The target was a protein from Actinophytocola xanthii annotated as ketohydroxyglutarate aldolase, possibly a single domain of it. The binder, a nanobody, addressed a site made of strands and neighboring helix and loop residues.

Target sequence: MERVTVTIEDGADFSTVVEALRRAGFTVAEPLETLGVVTGTVERDALASLSAVPGVSDVERQYEIQLPPPDAPVQ

Starting nanobody: QVQLQESGGGLVQPGGSLRLSCAASGLFSSILLVGWFRQAPGKEREFVAMILVRYGRTDYADSVKGRFTISRDNGKNTVYLQMDSLKPEDTAVYYCAALPRGLPSSFGPEGFASWGQGTQVTVSS

Predicted starting complex, target first:
């Protein structure tokens, strides 16, 4: 699962675009309609489909590289 | 974990200007939103402005639109609030707050994980 932030175009209907994202495999975590942003998760092989949804301005992966070393705590 | 420090508050005459700074230390790249909030004595803390840090998209409370401008300098890990045409009603403690990237539980004040200590702004003749 990839964590992503999706930016929605100002002129697009926020709810309609979010529904289309869900149908493309997006799991909504938190919408922020006032800034046209929604966060959530998607399977890696469905990631490209999000950019094709009408009304989507940008899709940014939240890349978090926290690979624990053999003897380090997870943080 | 990000630590925030506000500065730039003070006493100013009506019609005057102040520029508040919110300096972030720690993992600045982990921040999705920075917001400015204010609280006058005996009143609830109210939203003033916020910025989507990576994209620069902004939003403002109606009471400050056209007078206040939020901006960022990602090279200095700092967010600014330029306050122009100040009124006595703007008198309050101003707080900056950070909402982390990832899966926030709320975009309201409850979802902001890091808060500065506050800076006093007083608008009086």
């Amino acid at each position: 699962m990839e964590r992503v932030t999706v930016t929605i175009e100002d002129g697009a209907d926020f709810s309609t675009v979010v529904e289309a994202l869900r149908r493309a495999g997006f799991t909504v975590a938190e919408p922020l309609e006032t800034l046209g942003v929604v966060t959530g998760t998607v399977e890696r092989d469905a990631l490209a489909s999000l950019s094709a949804v009408p009304g989507v301005s940008d899709v940014e992966r939240q890349y978090e590289i926290q690979l624990p070393p053999p003897d380090a705590p997870v943080q | 974990q990000v630590q925030l420090q506000e500065s730039g508050g003070g006493l100013v005459q009506p019609g005057g200007s102040l520029r508040l700074s919110c300096a972030a230390s720690g993992l600045f790249s982990s921040i999705l939103l920075v917001g400015w909030f204010r609280q006058a004595p005996g009143k609830e803390r109210e939203f003033v402005a916020m910025i989507l840090v990576r994209y620069g998209r902004t939003d403002y409370a109606d009471s400050v639109k056209g007078r206040f401008t939020i901006s960022r300098d990602n090279g200095k890990n700092t967010v600014y609030l330029q306050m122009d045409s100040l009124k006595p009603e703007d008198t309050a403690v101003y707080y900056c707050a950070a909402l982390p990237r990832g899966l926030p539980s709320s975009f309201g004040p409850e979802g902001f994980a890091s808060w500065g200590q506050g800076t006093q702004v007083t608008v009086s003749s």

Every structure and binding outcome described here was computed rather than measured. Numbering runs sequentially along each chain, not by an antibody scheme.

Initially, the binder's Met50, Leu52, Arg57 and Asp59 in CDR2 and Phe107 in CDR3 covered a hydrophobic patch around target Leu32, Leu35 and Val37. Arg57 also paired with target Asp10, and binder Arg54 and Arg101 with target Glu60. Each trial made replacements in the best nanobody so far, called the template, and was compared with it.

## Trial 1: Position 101

Changing arginine 101 to glycine in CDR3 decreased predicted affinity, so the template stayed. The arginine had formed a salt bridge with target Glu60, which glycine cannot do. That loss may have mattered, although the variant could not be placed reliably on the target.

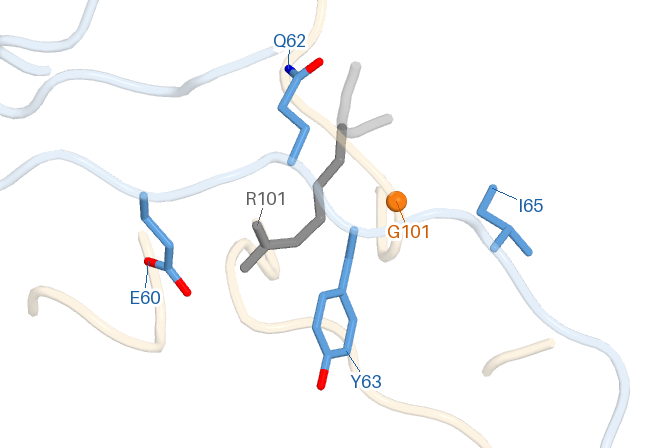
Arginine 101 to glycine near target Glu60, Gln62 and Tyr63, with the old side chain gray, the new residue orange and target residues blue. Dashes in these pictures mark polar contacts in a single prediction; the text goes by what most predictions agree on, which may be fewer bonds.

## Trial 2: Positions 52 and 59

Leucine 52 to valine and aspartate 59 to asparagine, both in CDR2, were disfavored by the calculation and dropped. Leu52 had rested against target Val37, and Asp59 against target Thr34 and Leu35. The shorter valine may have fallen short of the patch, but no dependable binding geometry emerged, and neither replacement was tested alone.

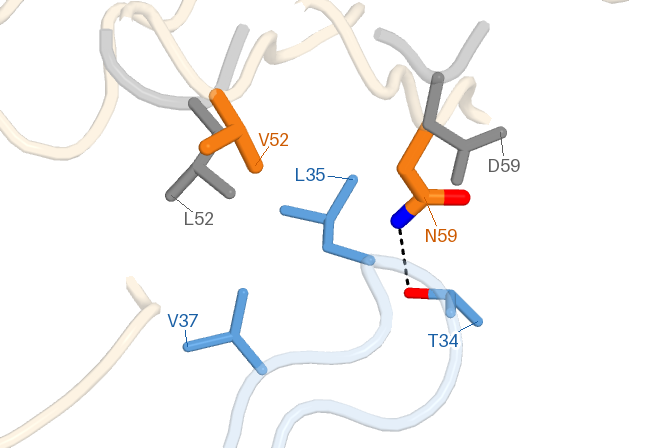
Leucine 52 to valine and aspartate 59 to asparagine, with target Thr34, Leu35 and Val37.

## Trial 3: Position 104

Proline 104 to valine in CDR3 was predicted to stabilize the complex and entered the template. Proline had only grazed target Thr39. Valine packed against it and made a backbone hydrogen bond to target Arg3. Removing the proline ring frees a backbone NH and relaxes the chain's geometry, which probably let the loop settle onto the strands.

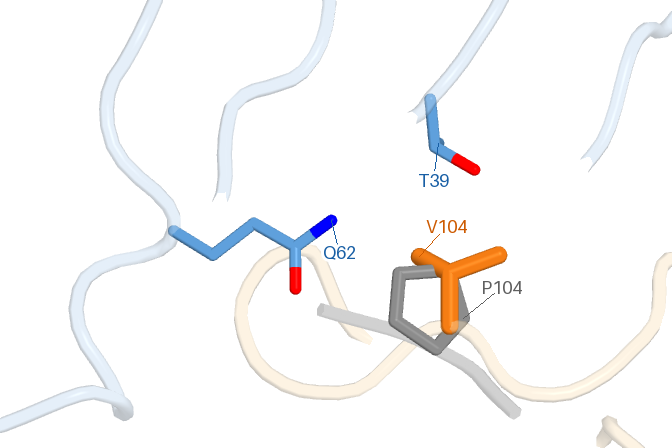
Proline 104 to valine near target Thr39 and Gln62, with the old binder overlaid on the new pose.

## Trial 4: Positions 54 and 103

Predicted affinity increased with arginine 54 to serine in CDR2 and leucine 103 to arginine in CDR3, and both were kept. Ser54 gave up salt bridges to target Asp58 and Glu60, while position 103 went from brushing target Arg3 and Gln62 to brushing Gln62 and Tyr63.

Those contacts did not explain the gain. However, binder Tyr55 acquired a hydrogen bond to target Ser57, and Phe107 reached target Val37, suggesting a better overall fit.

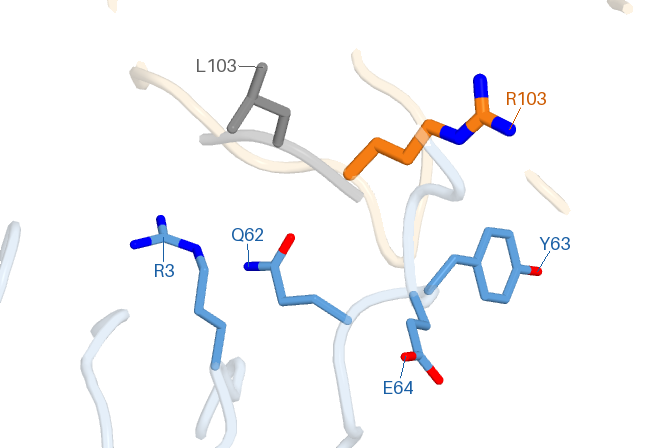
Leucine 103 to arginine beside target Arg3, Gln62, Tyr63 and Glu64.

## Trial 5: Positions 105 and 113

Serine 105 to threonine and alanine 113 to isoleucine in CDR3 were predicted to be tolerated, with no real change, and were not adopted. Both sat outside the core of the interface: position 105 skimmed target Glu30 before and after, and position 113 had no lasting target contact.

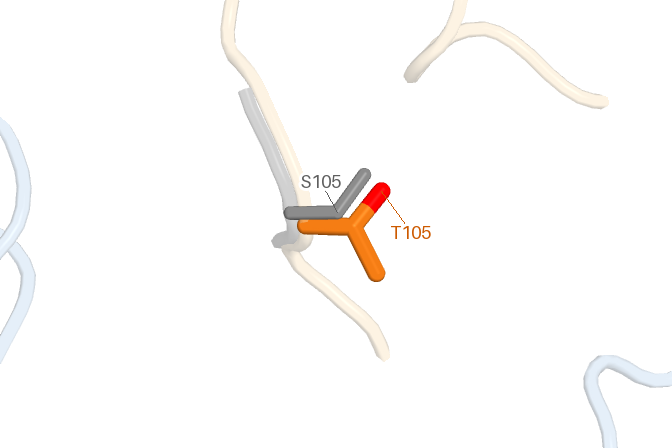
Serine 105 to threonine, with no target residue near enough to draw.

## Trial 6: Positions 52 and 107

Leucine 52 to asparagine with phenylalanine 107 to tyrosine was predicted to be severely damaging, and the template stood. Asn52 traded packing on target Val37 for a hydrogen bond to the Leu35 backbone. Tyr107 held target Glu30 and Leu32 but lost Pro31, Val37 and Thr39, and binder Arg57 lost its bond to the Leu35 backbone.

New packing by CDR1 and binder Tyr55 did not compensate. Both replacements added polarity over a largely hydrophobic surface, a likely cost because polar groups must shed water to be buried.

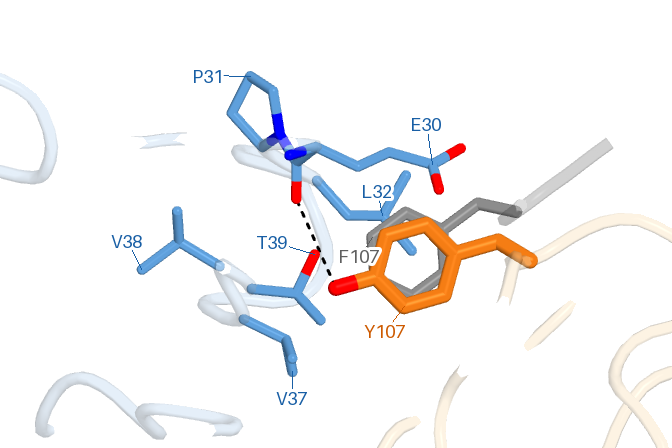
Phenylalanine 107 to tyrosine among target Glu30, Pro31, Leu32, Val37 and Thr39.

## Trial 7: Positions 28, 33, 105 and 108

Phenylalanine 28 to leucine and leucine 33 to isoleucine in CDR1, with serine 105 to threonine and glycine 108 to lysine in CDR3, were computed to be favorable. All joined the template.

Leu33 had lightly touched target Leu32 and Leu35, whereas Ile33 packed against Leu35. Position 28 made no consistent contact, and 105 and 108 still only skimmed target Glu30. Isoleucine's branching may have fitted the patch better, but its contribution was not isolated.

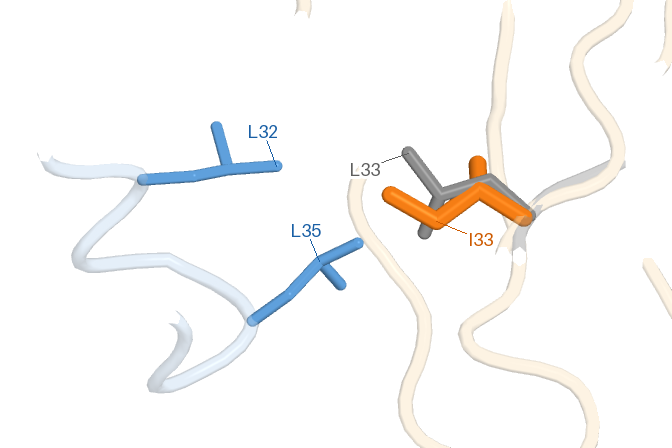
Leucine 33 to isoleucine beside target Leu32 and Leu35.

## Trial 8: Positions 32, 52, 58 and 104

The calculation disfavored the combination of binder leucine 32 to methionine, leucine 52 to phenylalanine, threonine 58 to serine and valine 104 to isoleucine. None was kept.

Met32 in CDR1 reached target Val37, while Phe52 left Val37 for Thr7. Ile104 added target Thr5, Ser58 stayed marginal, and binder Phe107 lost target Pro31. The larger side chains perhaps disturbed an already snug fit.

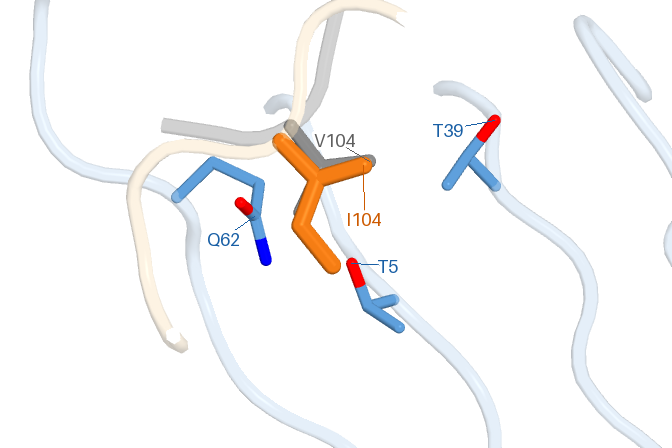
Valine 104 to isoleucine with target Thr5, Thr39 and Gln62.

## Trial 9: Positions 55, 58, 104 and 107

With tyrosine 55 to leucine, threonine 58 to valine, valine 104 to isoleucine and phenylalanine 107 to histidine, predicted affinity decreased sharply. The variant was discarded.

In the template, Tyr55 had contacted target Thr7 and Ser57, and Phe107 had spanned target Glu30, Pro31, Leu32, Val37 and Thr39. The smaller, more polar histidine was a plausible culprit, but the modelled complex was too uncertain to show what was lost.

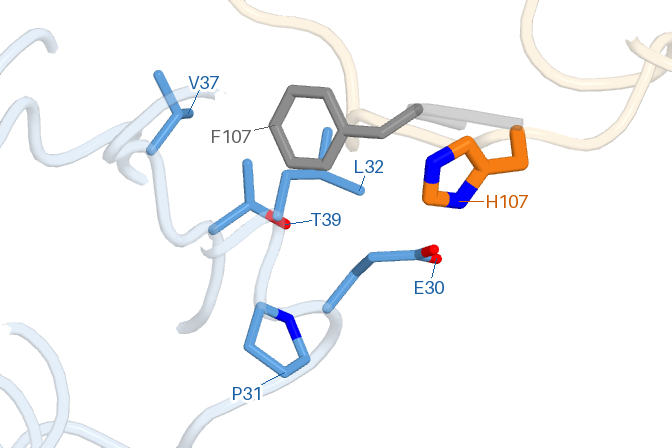
Phenylalanine 107 to histidine with target Glu30, Pro31, Leu32, Val37 and Thr39.

## Trial 10: Positions 58, 59, 102 and 106

Threonine 58 to glycine, aspartate 59 to asparagine, glycine 102 to glutamate and serine 106 to methionine were predicted to destabilize the complex greatly and were rejected.

Position 58 remained peripheral, and Asn59 kept the hydrogen bond to target Thr34. In CDR3, Glu102 lay against target Tyr63 without glycine's backbone pairing, and Met106 lost serine's hydrogen bond to target Glu30. Binder Arg57 also lost its salt bridge, Phe107 its backbone bond and Met50 some packing, so the damage appeared to span both loops.

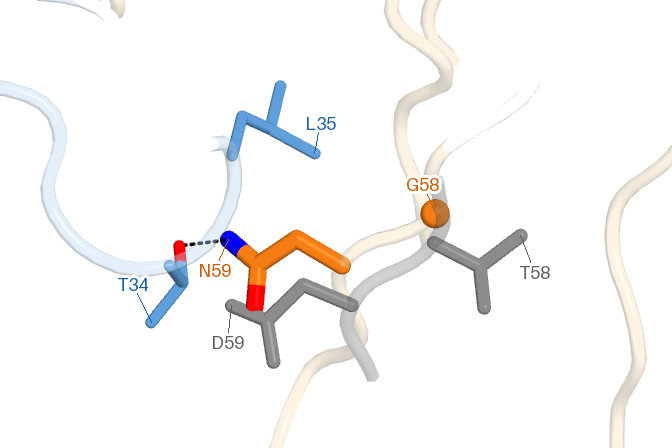
Threonine 58 to glycine and aspartate 59 to asparagine near target Thr34 and Leu35.

## Trial 11: Positions 57, 59, 102 and 103

Together, arginine 57 to lysine, aspartate 59 to serine, glycine 102 to methionine and arginine 103 to aspartate were computed to be unfavorable, leaving the template unchanged.

Lys57 preserved the links to target Asp10 and Ile8 but not the hydrogen bond to the Leu35 backbone, while Ser59 still bonded to target Thr34. Met102 lost the backbone pairing with target Tyr63. Asp103 exchanged a backbone bond to target Gln62 for a salt bridge with Arg3, but sat near the like-charged Glu64. The lost hydrogen bonds may have outweighed the new ion pair.

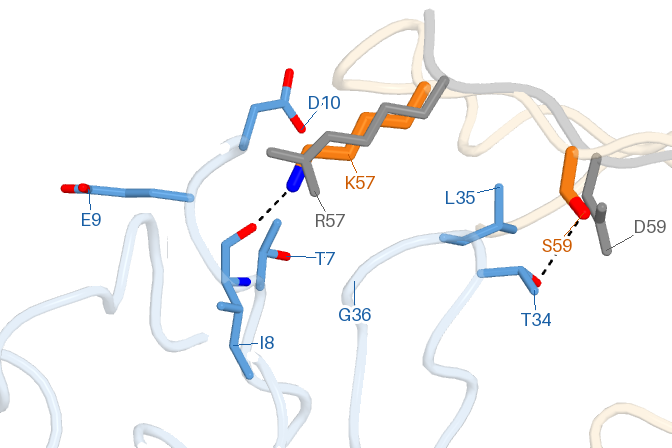
Arginine 57 to lysine and aspartate 59 to serine, with target Ile8, Asp10, Thr34 and Leu35.

## Trial 12: Positions 59 and 108

Aspartate 59 to glutamate plus lysine 108 to threonine decreased predicted affinity and was set aside. Glu59 still touched target Thr34 but lost the hydrogen bond, perhaps because its extra carbon overshot. Position 108 stayed at the fringe of target Glu30, though removing a positive charge there could also have hurt.

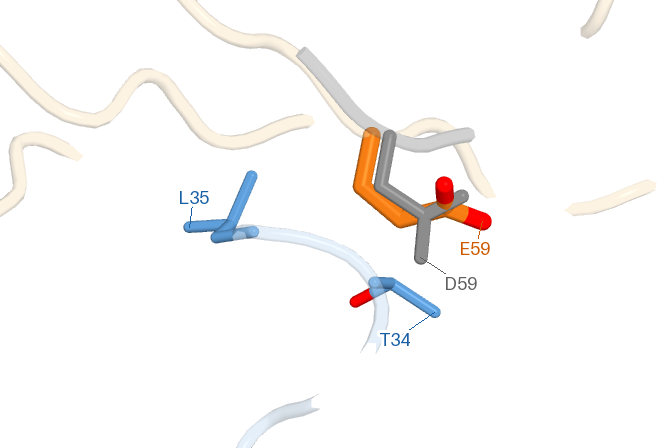
Aspartate 59 to glutamate beside target Thr34 and Leu35.

## Trial 13: Positions 33, 50, 104 and 106

Isoleucine 33 to leucine, methionine 50 to asparagine, valine 104 to tyrosine and serine 106 to threonine were strongly disfavored by the calculation and not retained.

Tyr104 and Thr106 preserved their predecessors' contacts. In contrast, Ile33 had packed against target Leu35, and Met50 against target Leu32 and Leu35, and their replacements made only glancing contact. Uncovering the hydrophobic patch was the likeliest cause.

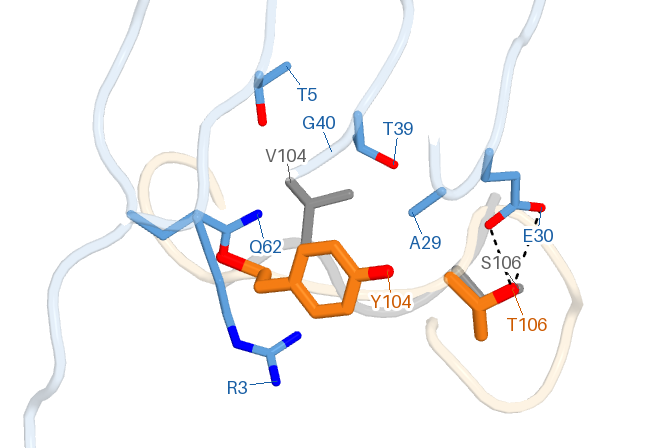
Valine 104 to tyrosine and serine 106 to threonine near target Arg3, Glu30, Thr39 and Gln62.

## Trial 14: Positions 52 and 103

Leucine 52 to tyrosine and arginine 103 to glutamate were predicted to be damaging, so the template remained. Tyr52 hydrogen-bonded to target Thr7 but abandoned Val37. Glu103 touched target Gln66 instead of bonding to Gln62, and binder Arg101 stopped packing against target Glu60. An added negative charge probably suited this acidic region poorly, though the lost Val37 contact may also have counted.

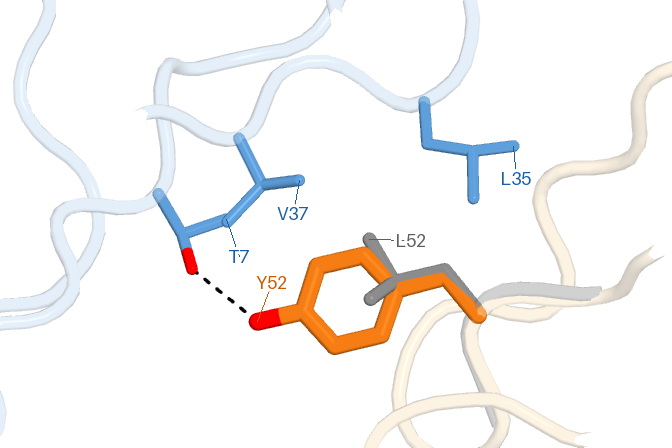
Leucine 52 to tyrosine near target Thr7, Leu35 and Val37, with the old binder overlaid on the new pose.

## Trial 15: Position 57

Arginine 57 to isoleucine caused a large decrease in predicted affinity and was rejected. Arginine had hydrogen-bonded to the target backbone at Ile8 and Leu35 and paired with Asp10. Isoleucine's side chain can do neither, and no trustworthy arrangement of the complex was found. As a lone replacement, it pointed to Arg57 as an anchor.

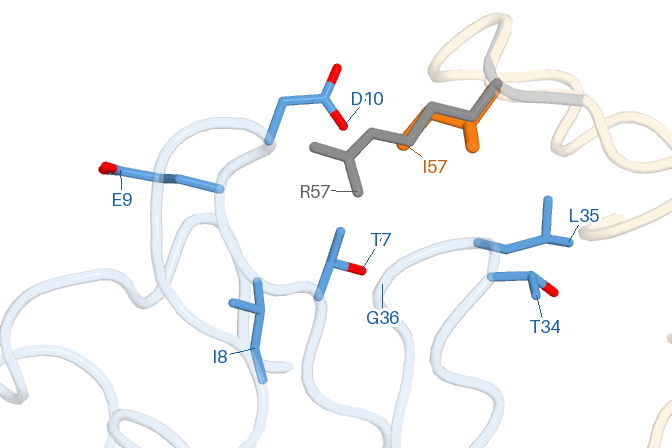
Arginine 57 to isoleucine near target Ile8, Asp10 and Leu35, with the variant overlaid on the earlier pose.

## Trial 16: Positions 55 and 99

Tyrosine 55 to glycine in CDR2 and leucine 99 to isoleucine in CDR3 were predicted to be advantageous and became part of the template. Gly55 surrendered the contacts with target Thr7 and Ser57, and position 99 had no stable contact either way.

Elsewhere, binder Arg101 gained a salt bridge with target Asp58, and Gly102 a backbone hydrogen bond to target Glu60. Removing the ring may have made room for CDR3, or Ile99 may have adjusted that loop from within.

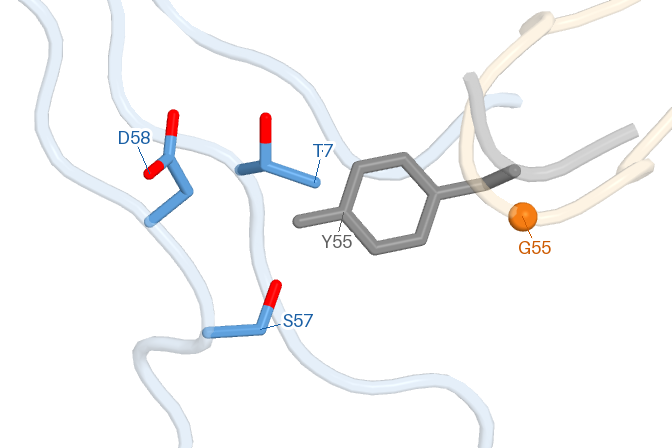
Tyrosine 55 to glycine beside target Thr7, Ser57 and Asp58.

## Trial 17: Positions 52, 57, 59 and 102

Leucine 52 to asparagine, arginine 57 to tyrosine, aspartate 59 to asparagine and glycine 102 to arginine were computed to be highly unfavorable and were dropped.

Tyr57 bonded to the target backbone from Ile8 to Asp10, and Arg102 formed a salt bridge with target Glu60. Yet Asn52 lost target Val37, Asn59 its hydrogen bond to target Thr34, and Met50 target Leu32. Binder Ser106 and Lys108 also lost their polar links to target Glu30. The local gains apparently came at the expense of the wider fit.

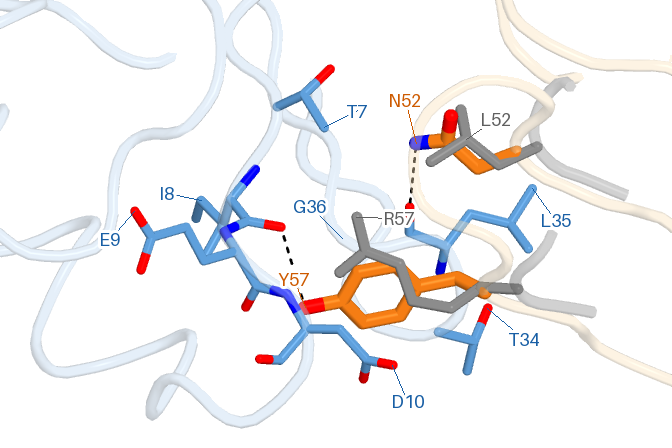
Arginine 57 to tyrosine and leucine 52 to asparagine with target Ile8, Glu9, Asp10 and Leu35.

## Trial 18: Position 104

On its own, valine 104 to isoleucine was predicted to destabilize the complex, and valine stayed. Isoleucine kept the backbone bonds to target Arg3 and Gln62 but shifted its packing from Thr39 to Thr5. Binder Arg57, Gly102 and Arg103 lost hydrogen bonds to target Leu35, Glu60 and Gln62 respectively, suggesting that even a little extra bulk displaced the binder.

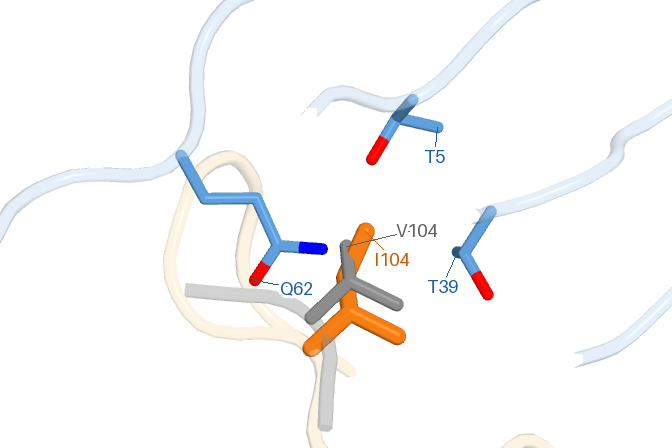
Valine 104 to isoleucine beside target Thr5, Thr39 and Gln62.

## Trial 19: Positions 102 and 104

Glycine 102 to arginine with valine 104 to arginine decreased predicted affinity, and neither was adopted. Arg102 kept the pairing with target Tyr63 but lost the backbone bond to Glu60. Arg104 lost valine's contacts and lay near target Arg3, where repulsion was likely. Binder Arg57 and Arg103 also lost their previous hydrogen bonds.

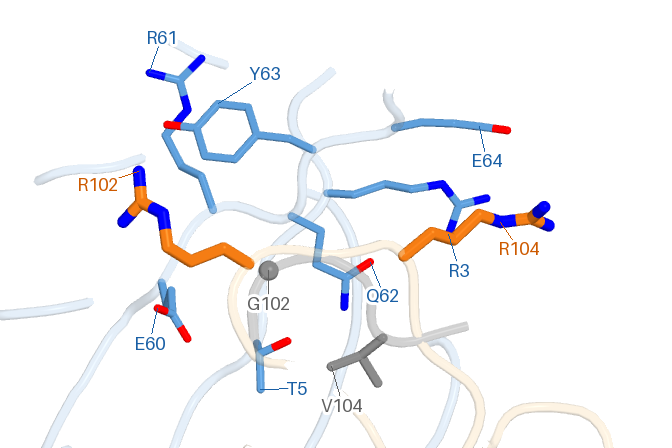
Glycine 102 to arginine and valine 104 to arginine near target Arg3, Glu60, Gln62 and Tyr63.

## The final design and the target's preferences

The best design was the template from trial 16, with a confidently modelled interface and far higher predicted affinity than the start. It carried Leu28, Ile33, Ser54, Gly55, Ile99, Arg103, Val104, Thr105 and Lys108.

Final nanobody: QVQLQESGGGLVQPGGSLRLSCAASGLLSSILIVGWFRQAPGKEREFVAMILVSGGRTDYADSVKGRFTISRDNGKNTVYLQMDSLKPEDTAVYYCAAIPRGRVTSFKPEGFASWGQGTQVTVSS

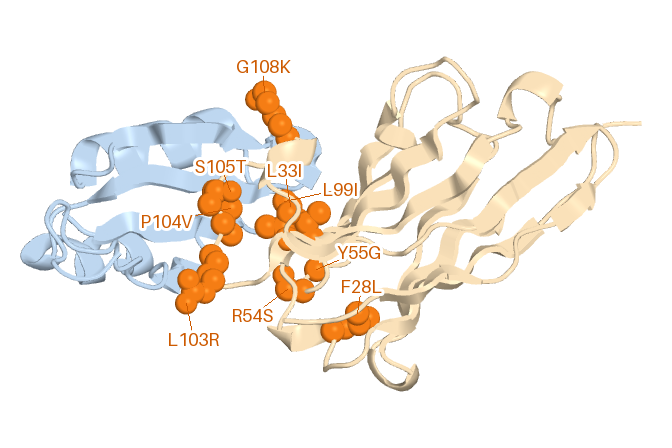
The final complex, with the target pale blue, the binder pale orange and side chains that differ from the start as orange spheres.

The predictions favored hydrophobic cover for target Leu32, Leu35 and Val37, supplied by binder Ile33, Met50, Leu52 and Phe107. Beside that patch they favored Arg57, long enough to donate hydrogen bonds to separate stretches of target backbone, and the short Asp59 against target Thr34.

In CDR3, the preferred arrangement let the backbone of Gly102, Arg103 and a compact Val104 bond to target Arg3, Glu60, Gln62 and Tyr63. Binder Arg101 met the target's acidic Asp58 and Glu60, while the hydroxyl of Ser106 and the charge of Lys108 met target Glu30.

Single replacements argued against isoleucine at 57, glycine at 101, and proline or isoleucine at 104. Less directly, the combined trials argued against more polar residues at 50, 52 and 107, aromatic rings at 52, larger residues at 102 and 104, and acids at 103. New contacts were generally not favored when they cost the hydrophobic cover or the existing backbone hydrogen bonds.